# Mutating a minibinder, one variant at a time

Our target is the methylene-tetrahydrofolate reductase C-terminal-like domain-containing protein.

Target sequence: MIISENKPLEEVLGYLKDFDKLVLVGCNQCAATCKSGGEEEVLKMKETLEGEGKKILGYVMLDPACNLLKSKKDLKALKEETKEADAVLSLACGDGTQTIVKNLKDKPVYPANNTLFIGEVQRVGEYEEACKACGDCELGWTGGICPVTMCAKGLMNGACGGAKNGKCEVNSENDCAWIKIYERLEAIGQLDNLAEIRPPKDYSKQNNPRSLSAKKKKEAAANS

Starting binder: MSLYELYKIKNRVTLLYVVTKYKLEKLAADGSEEYIRLVEELEKLYKIFKQSYQQIYIKLANQ

This is the structural model for those sequences.
């Protein structure tokens, strides 16, 4: 999921300095799960902003915020409040906030959250980065542990040699990813995967905004 | 042996060295058969690493 956290309140108040009437928008998916923008967090932000003299005209929870057509439909519940509002405050992640912006072209929309990473919720309050969205997963040959994300040096073909007590030399709070990959492959009987050299990772898949079109894929397949 | 094949050996031996070292770090230095076997394996892996690194150096110097 996308892990996000609240911005410092002073930054949010800075955005809202000249605005009185506000609408709040949250997300029932990633932001709710990581406790940065679910309904509980939206209601708490409402109370905080009312204490600062703002008028909260209403709020809506999106499910998810980052679905363009669904959010367009769900935002209609606050159509009149949004029209009256001076600005909208989003407690979605940056992906969802941009979707809200697209649906509210003539209304200022500000973020309440920073987007941090794609990660796992270990438990409430404990989140770990698990993916870099590299576009070409290595998990099939590593036994399910990502060397791109979990090795600080991004090494594709084994350890750097600097691990001590099983910990990474770059950050001793982290396990050495390649020790974990080796142990995993050993446990499932797939150590022979390491006999071959993997090519250098092609990071160009991450450098520009990406799109995926099922229609274009079908058209390309029909024309080949 | 090509540079590509020498780097494959170096990379694999480095990983085995790190894993073997980790196994030793979890054991007491007690003279057990397992402890002694892992110490001997670590020494063997280090020797192979040095030989592979030396062969890479020689090959680069000749290109």
């Amino acid at each position: 999921m996308i892990i996000s956290e609240n911005k410092p309140l002073e930054e949010v108040l800075g955005y809202l300095k000249d605005f009185d009437k506000l609408v709040l928008v949250g997300c029932n998916q990633c932001a709710a799960t990581c406790k940065s923008g679910g309904e509980e967090e939206v209601l708490k932000m409402k109370e905080t902003l009312e204490g600062e003299g703002k008028k909260i005209l209403g709020y809506v929870m999106l499910d998810p915020a980052c679905n363009l057509l669904k959010s367009k439909k769900d935002l209609k519940a606050l159509k009149e409040e949004t029209k009256e509002a001076d600005a909208v405050l989003s407690l979605a992640c940056g992906d969802g906030t941009q979707t809200i912006v697209k649906n509210l072209k003539d209304k200022p929309v500000y973020p309440a959250n920073n987007t941090l990473f794609i990660g796992e919720v270990q438990r409430v309050g404990e989140y770990e980065e698990a993916c870099k969205a590299c576009g070409d997963c290595e998990l099939g040959w590593t036994g399910g542990i990502c060397p791109v994300t979990m090795c600080a040096k991004g090494l594709m073909n084994g350890a750097c040699g600097g691990a001590k007590n099983g910990k990474c030399e770059v950050n001793s709070e982290n396990d050495c990813a390649w020790i974990k990959i080796y142990e995993r492959l050993e446990a499932i009987g797939q150590l022979d995967n390491l006999a071959e050299i993997r090519p250098p990772k092609d990071y160009s898949k991450q450098n520009n905004p990406r799109s995926l079109s099922a229609k274009k894929k079908k058209e390309a397949a029909a024309n080949s | 042996m090509s540079l590509y094949e020498l780097y494959k050996i170096k990379n694999r031996v480095t990983l085995l060295y790190v894993v073997t070292k980790y196994k030793l770090e979890k054991l007491a230095a007690d003279g057990s058969e397992e402890y002694i076997r892992l110490v001997e394996e670590l020494e063997k892996l280090y020797k192979i690493f040095k030989q592979s690194y030396q062969q890479i150096y020689i090959k680069l110097a000749n290109q």

Every structure and binding outcome here is computed, not measured.

## 1. Positions 4, 15 and 25

We begin with three binder mutations: Y to E at position 4, L to M at 15 and E to L at 25. On the target, the original residues touch I197, the aromatic pair W178 and Y182, and N165, respectively. This variant shows greatly reduced predicted binding, so we keep the starting design. No reliable bound arrangement emerges, and we cannot single out a culprit.

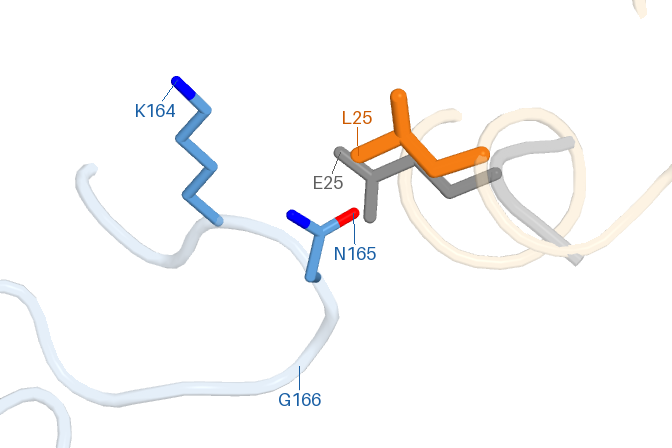
E to L at position 25, overlaid on the earlier pose near target K164, N165 and G166, with the old side chain gray, the new orange and the target blue. In every panel, a dashed line is a polar contact in that particular model; the discussion ignores those that don't recur across predictions.

## 2. Position 21

Next comes K to W at position 21, where lysine hydrogen-bonds to the backbone of target A163. The prediction classes this mutation as affinity-reducing, and we drop it. The binder's placement becomes uncertain, perhaps because a bulky ring cannot reproduce lysine's flexible reach.

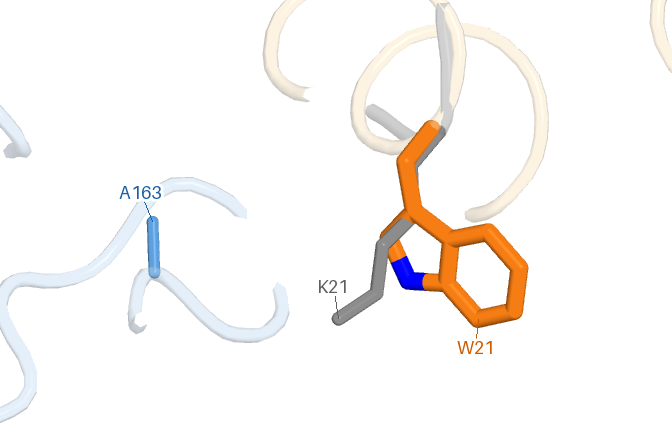
K to W at position 21, beside target A163.

## 3. Position 15

Now take L to M at position 15 alone, where leucine rests against target W178 and Y182. If we apply it, binding is expected to go up, making this the best design so far. Methionine keeps both aromatic partners and adds target G158 and A159. Its unbranched chain probably reaches further toward that loop.

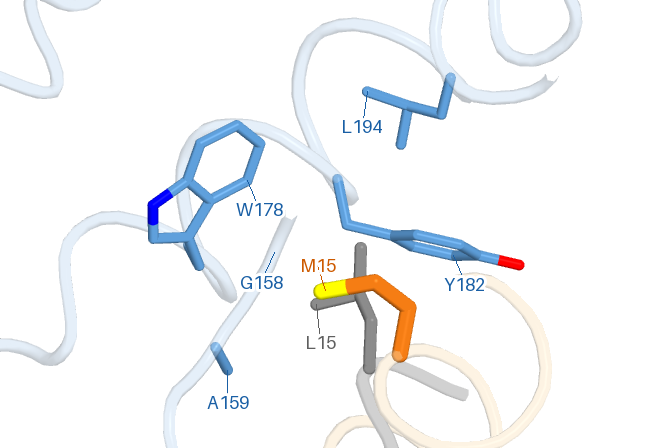
L to M at position 15, among target G158, A159, W178, Y182 and L194.

## 4. Position 16

Next door, we try L to Y at position 16, where leucine only grazes target Y182. Predicted binding is reduced, so leucine stays. Tyrosine actually sits more fully against Y182, so the contacts do not explain the loss.

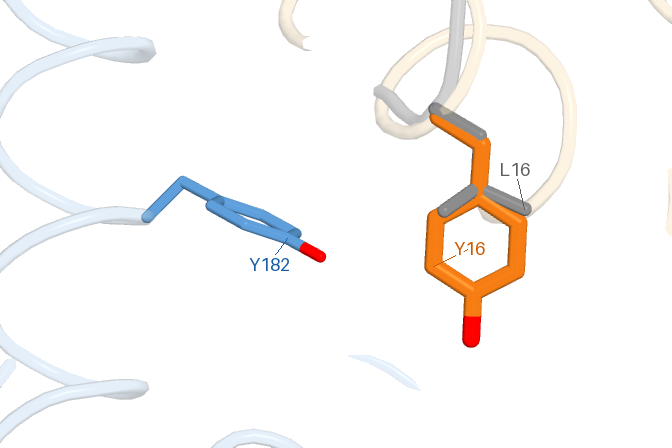
L to Y at position 16, beside target Y182.

## 5. Position 45

On the binder's second helix, L to H at position 45 replaces a residue with no lasting target contact. The variant shows essentially unchanged predicted binding and is not kept. Histidine does not engage the target either, which may be why.

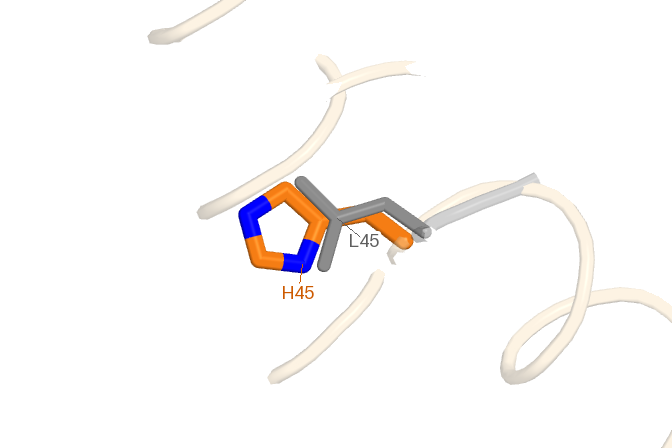
L to H at position 45, with no target residue nearby.

## 6. Positions 18, 40, 47 and 49

Here we combine V to T at position 18, E to K at 40, K to R at 47 and F to W at 49. Only the valine has steady target partners: A159, G161 and I179. The set is predicted to be affinity-enhancing, and all four carry forward. Threonine retains A159 and I179 but loses G161, while the others stay off the target. These contacts neither explain the gain nor tell us which mutation earns it.

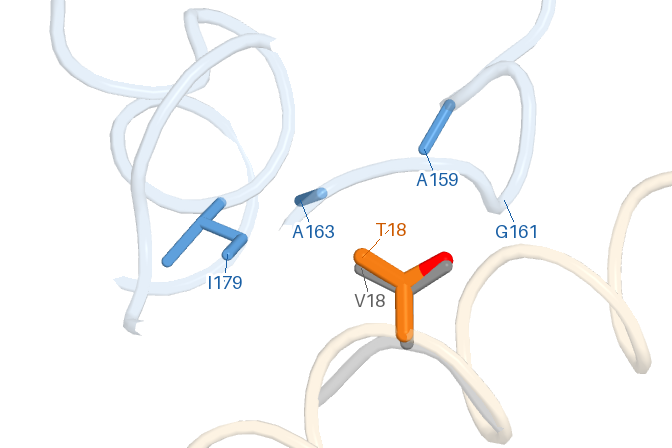
V to T at position 18, near target A159, G161, A163 and I179.

## 7. Position 25

Consider E to Q at position 25, where glutamate lies against target N165 and hydrogen-bonds to its backbone. If we make this swap, binding is expected to go down, so glutamate stays. Glutamine preserves both interactions. The negative charge may therefore matter, though the contacts do not show how.

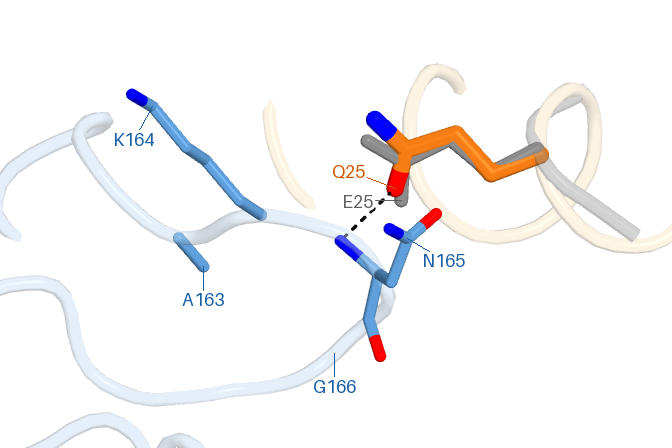
E to Q at position 25, near target A163 through G166.

## 8. Positions 7, 13 and 42

We now make Y to R at position 7, V to S at 13 and L to V at 42. The tyrosine brushes target I197; the other two have no regular partner there. Modelled binding improves, giving a new best design so far. Arginine settles against I197, plausibly using its hydrocarbon stem, and binder V19 regains contact with target I179. Either could help, but no mutation is isolated here.

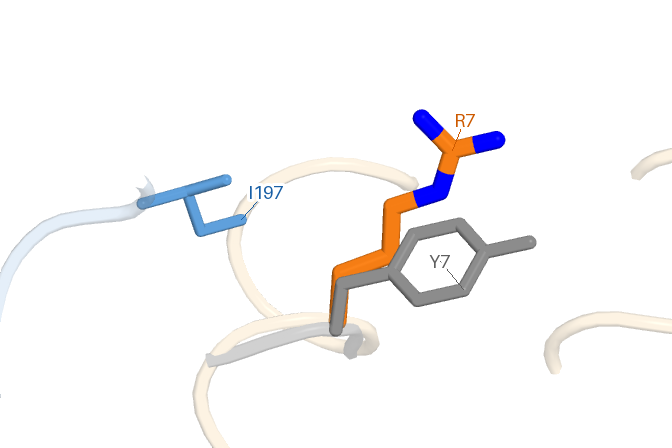
Y to R at position 7, beside target I197.

## 9. Positions 7, 15, 39 and 45

This variant joins R to Y at position 7, M to L at 15, V to S at 39 and L to H at 45. The arginine touches target I197, the methionine spans G158, A159, W178 and Y182, and the others lack steady contacts. It shows reduced predicted binding and is set aside. Tyrosine only skims I197 and leucine loses G158 and A159, which may outweigh a contact gained between binder N11 and target N157.

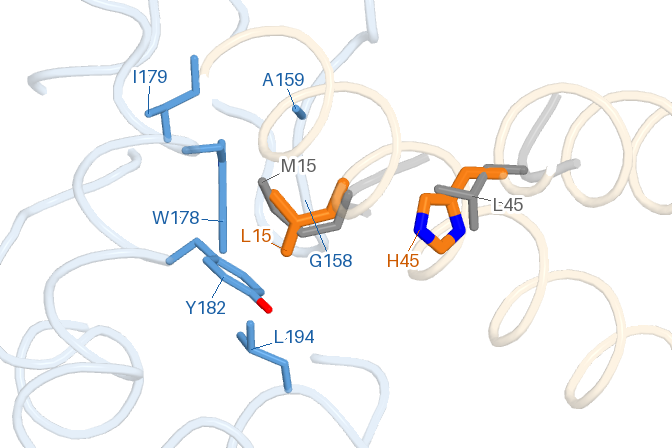
M to L at position 15 and L to H at 45, with target G158, A159, W178 and Y182.

## 10. Position 14

What about T to Y at position 14, where threonine nestles against target C160? The prediction is strongly affinity-reducing, so threonine stays. No convincing complex forms in the model, possibly because the ring is too large to fit beside this loop.

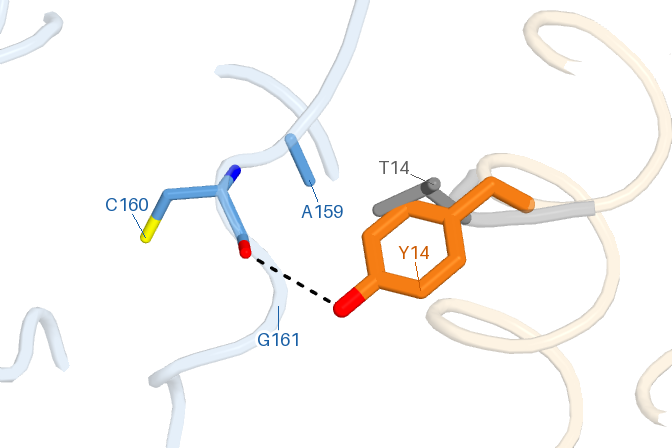
T to Y at position 14, near target A159, C160 and G161.

## 11. Position 45

We return to L to H at position 45, still outside the interface. Applied to the best design so far, it is expected to leave binding about flat, and we retain leucine. Again, histidine finds no stable target partner.

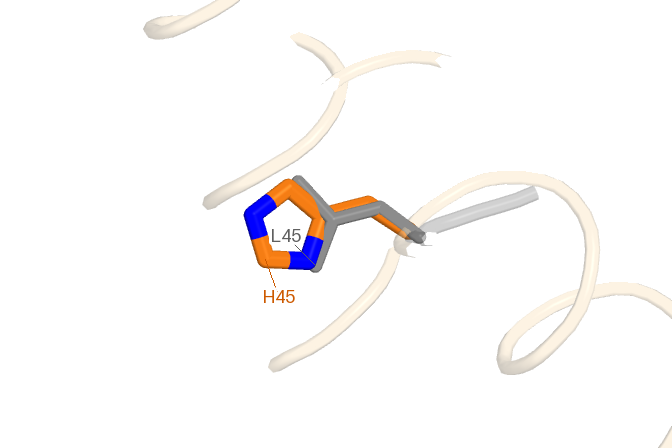
L to H at position 45, with no target residue close enough to draw.

## 12. Position 43

E to K at position 43 reverses a charge that makes no sustained target contact. Predicted binding improves, and we adopt it. Lysine does not engage the target itself, but binder W49 now meets target G161. The effect may be indirect, through overall charge or the seating of the second helix.

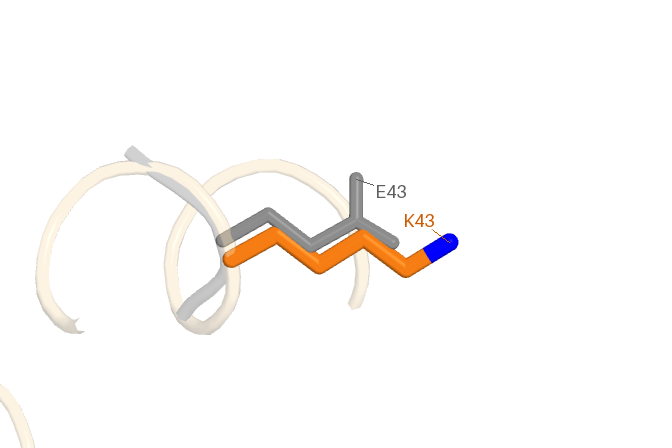
E to K at position 43, with no target residue in view.

## 13. Positions 16, 17, 21 and 22

Next we try L to D at position 16, Y to R at 17, K to N at 21 and Y to L at 22. On the target, the old residues respectively touch Y182, graze G161, hydrogen-bond to A163, and cover N165, G166 and I179. The variant shows sharply reduced predicted binding and is discarded. Its position on the target is unresolved; losing hydrophobic packing and a backbone bond together is a plausible cause.

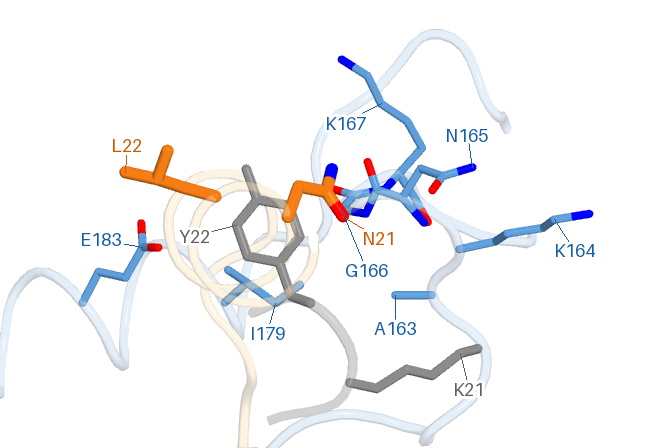
Y to L at position 22 and K to N at 21, overlaid on the earlier pose near target A163 through K167, I179 and E183.

## 14. Positions 16, 17, 21 and 25

Another combination is L to M at position 16, Y to M at 17, K to L at 21 and E to K at 25. The originals meet target Y182, G161 (lightly), A163 and N165, respectively. We get a strongly affinity-reducing prediction and keep none of them. There is no dependable pose to inspect, but leucine's side chain cannot hydrogen-bond and position 25 reverses charge, so both links to the loop may fail.

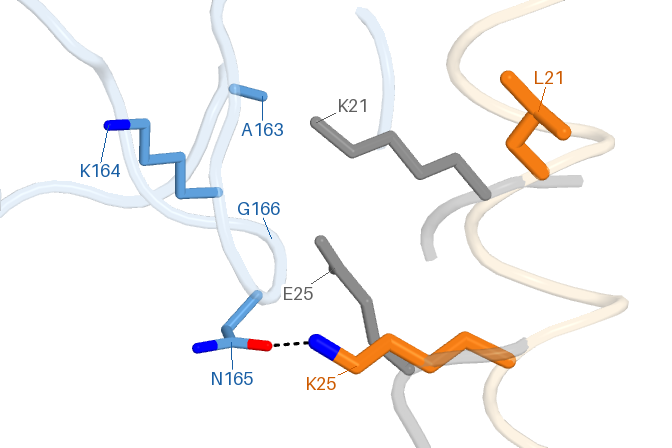
E to K at position 25 and K to L at 21, near target A163 through G166.

## 15. Positions 11, 15 and 19

Now come N to T at position 11, M to W at 15 and V to M at 19. The asparagine brushes target N157 and I197, the methionine bridges the target's loop and aromatic pair, and the valine touches I179 and Y182. If we apply all three, binding is expected to fall, so we leave them behind.

Tryptophan touches target Y182 and L191 but gives up G158, A159 and W178, and binder L16 loses Y182. The other two positions keep their partners, and binder Y4, T14 and T18 even gain contacts. A poorer fit at position 15 may outweigh those gains.

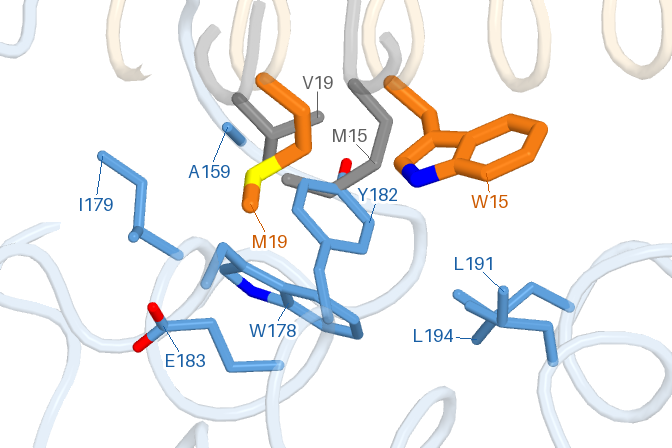
M to W at position 15 and V to M at 19, near target A159, W178, I179, Y182 and L191.

## 16. Position 21

K to E at position 21 replaces the lysine bonded to target A163's backbone. Computed binding is reduced, so lysine stays. Glutamate makes no lasting contact, and binder W49 loses target G161. The site probably needs a donor that can reach the backbone carbonyl.

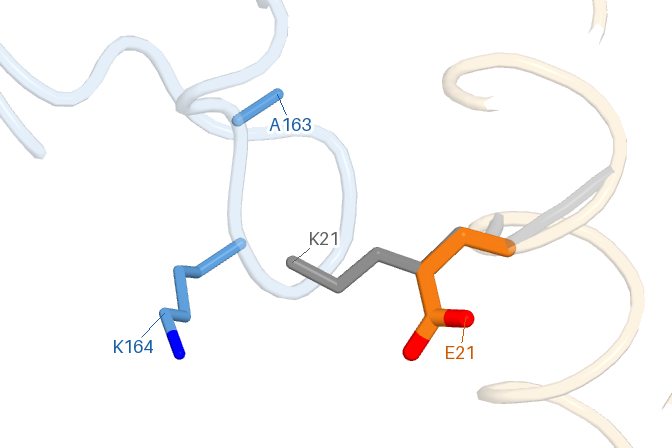
K to E at position 21, beside target A163 and K164.

## 17. Positions 11, 15 and 17

Take N to F at position 11, M to L at 15 and Y to A at 17. The asparagine skims target N157 and I197, the methionine makes its bridge, and the tyrosine grazes G161. This variant shows much weaker predicted binding and is not kept. Phenylalanine presses closer to N157 and I197, but leucine loses A159 and alanine has no steady partner. Binder V19 and W49 also lose target I179 and G161, respectively, suggesting a wider shift in fit.

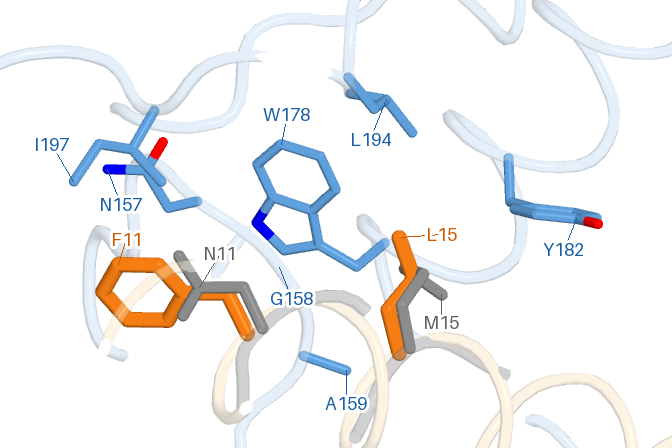
M to L at position 15 and N to F at 11, near target N157, G158, A159, W178, Y182 and I197.

## 18. Positions 4, 7 and 25

We turn to Y to V at position 4, R to L at 7 and E to L at 25. The first two touch target I197, while the tyrosine and glutamate hydrogen-bond to target E196 and N165, respectively. Predicted binding drops steeply, and we reject the set. The binder has no well-defined placement, perhaps because both ends of the interface lose hydrogen bonds.

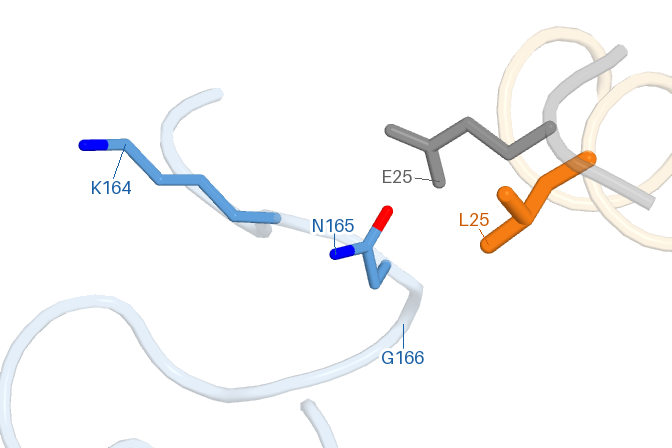
E to L at position 25, near target K164, N165 and G166.

## What this target wants

The overall best is variant 12, which also carries the mutations of variants 3, 6 and 8. It is predicted to bind far better than the start, with a confidently modelled interface.

Final binder: MSLYELRKIKNRSTMLYTVTKYKLEKLAADGSEEYIRLVKEVKKLYRIWKQSYQQIYIKLANQ

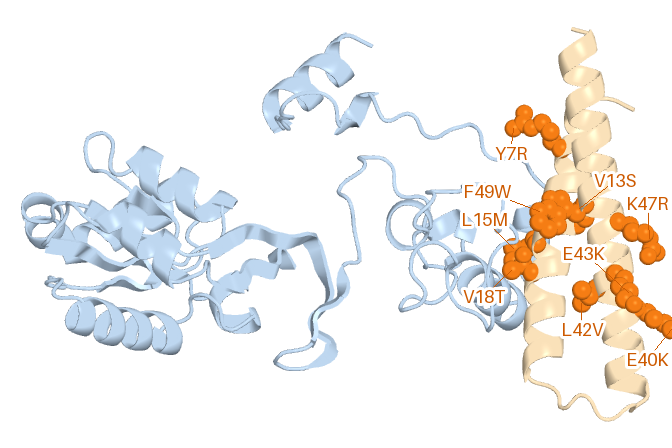
The final complex, with the target pale blue, the binder pale orange and side chains that differ from the start as orange spheres.

The predictions favor an interface carried by the binder's first helix. At its center, they prefer flexible methionine at position 15 to leucine, reaching both the target's G158 and A159 and its W178 and Y182. Around it, modestly sized binder L16, T18 and V19 cover target Y182, A159 and I179, while aromatic binder Y22 spans N165, G166 and I179.

At one end, they favor lysine at 21 and glutamate at 25, bonded to the target backbone at A163 and N165. At the other, binder Y4, R7 and K8 bring a ring and long side chains around target I197, with Y4 also bonding to E196. The second helix contributes W49 against target G161, and lysine at 43 seems to help indirectly.

The predictions argue against tyrosine at 14 or 16, and against replacing binder K21 or E25, even with a swap as gentle as glutamate to glutamine. Extra contact alone does not guarantee better predicted binding.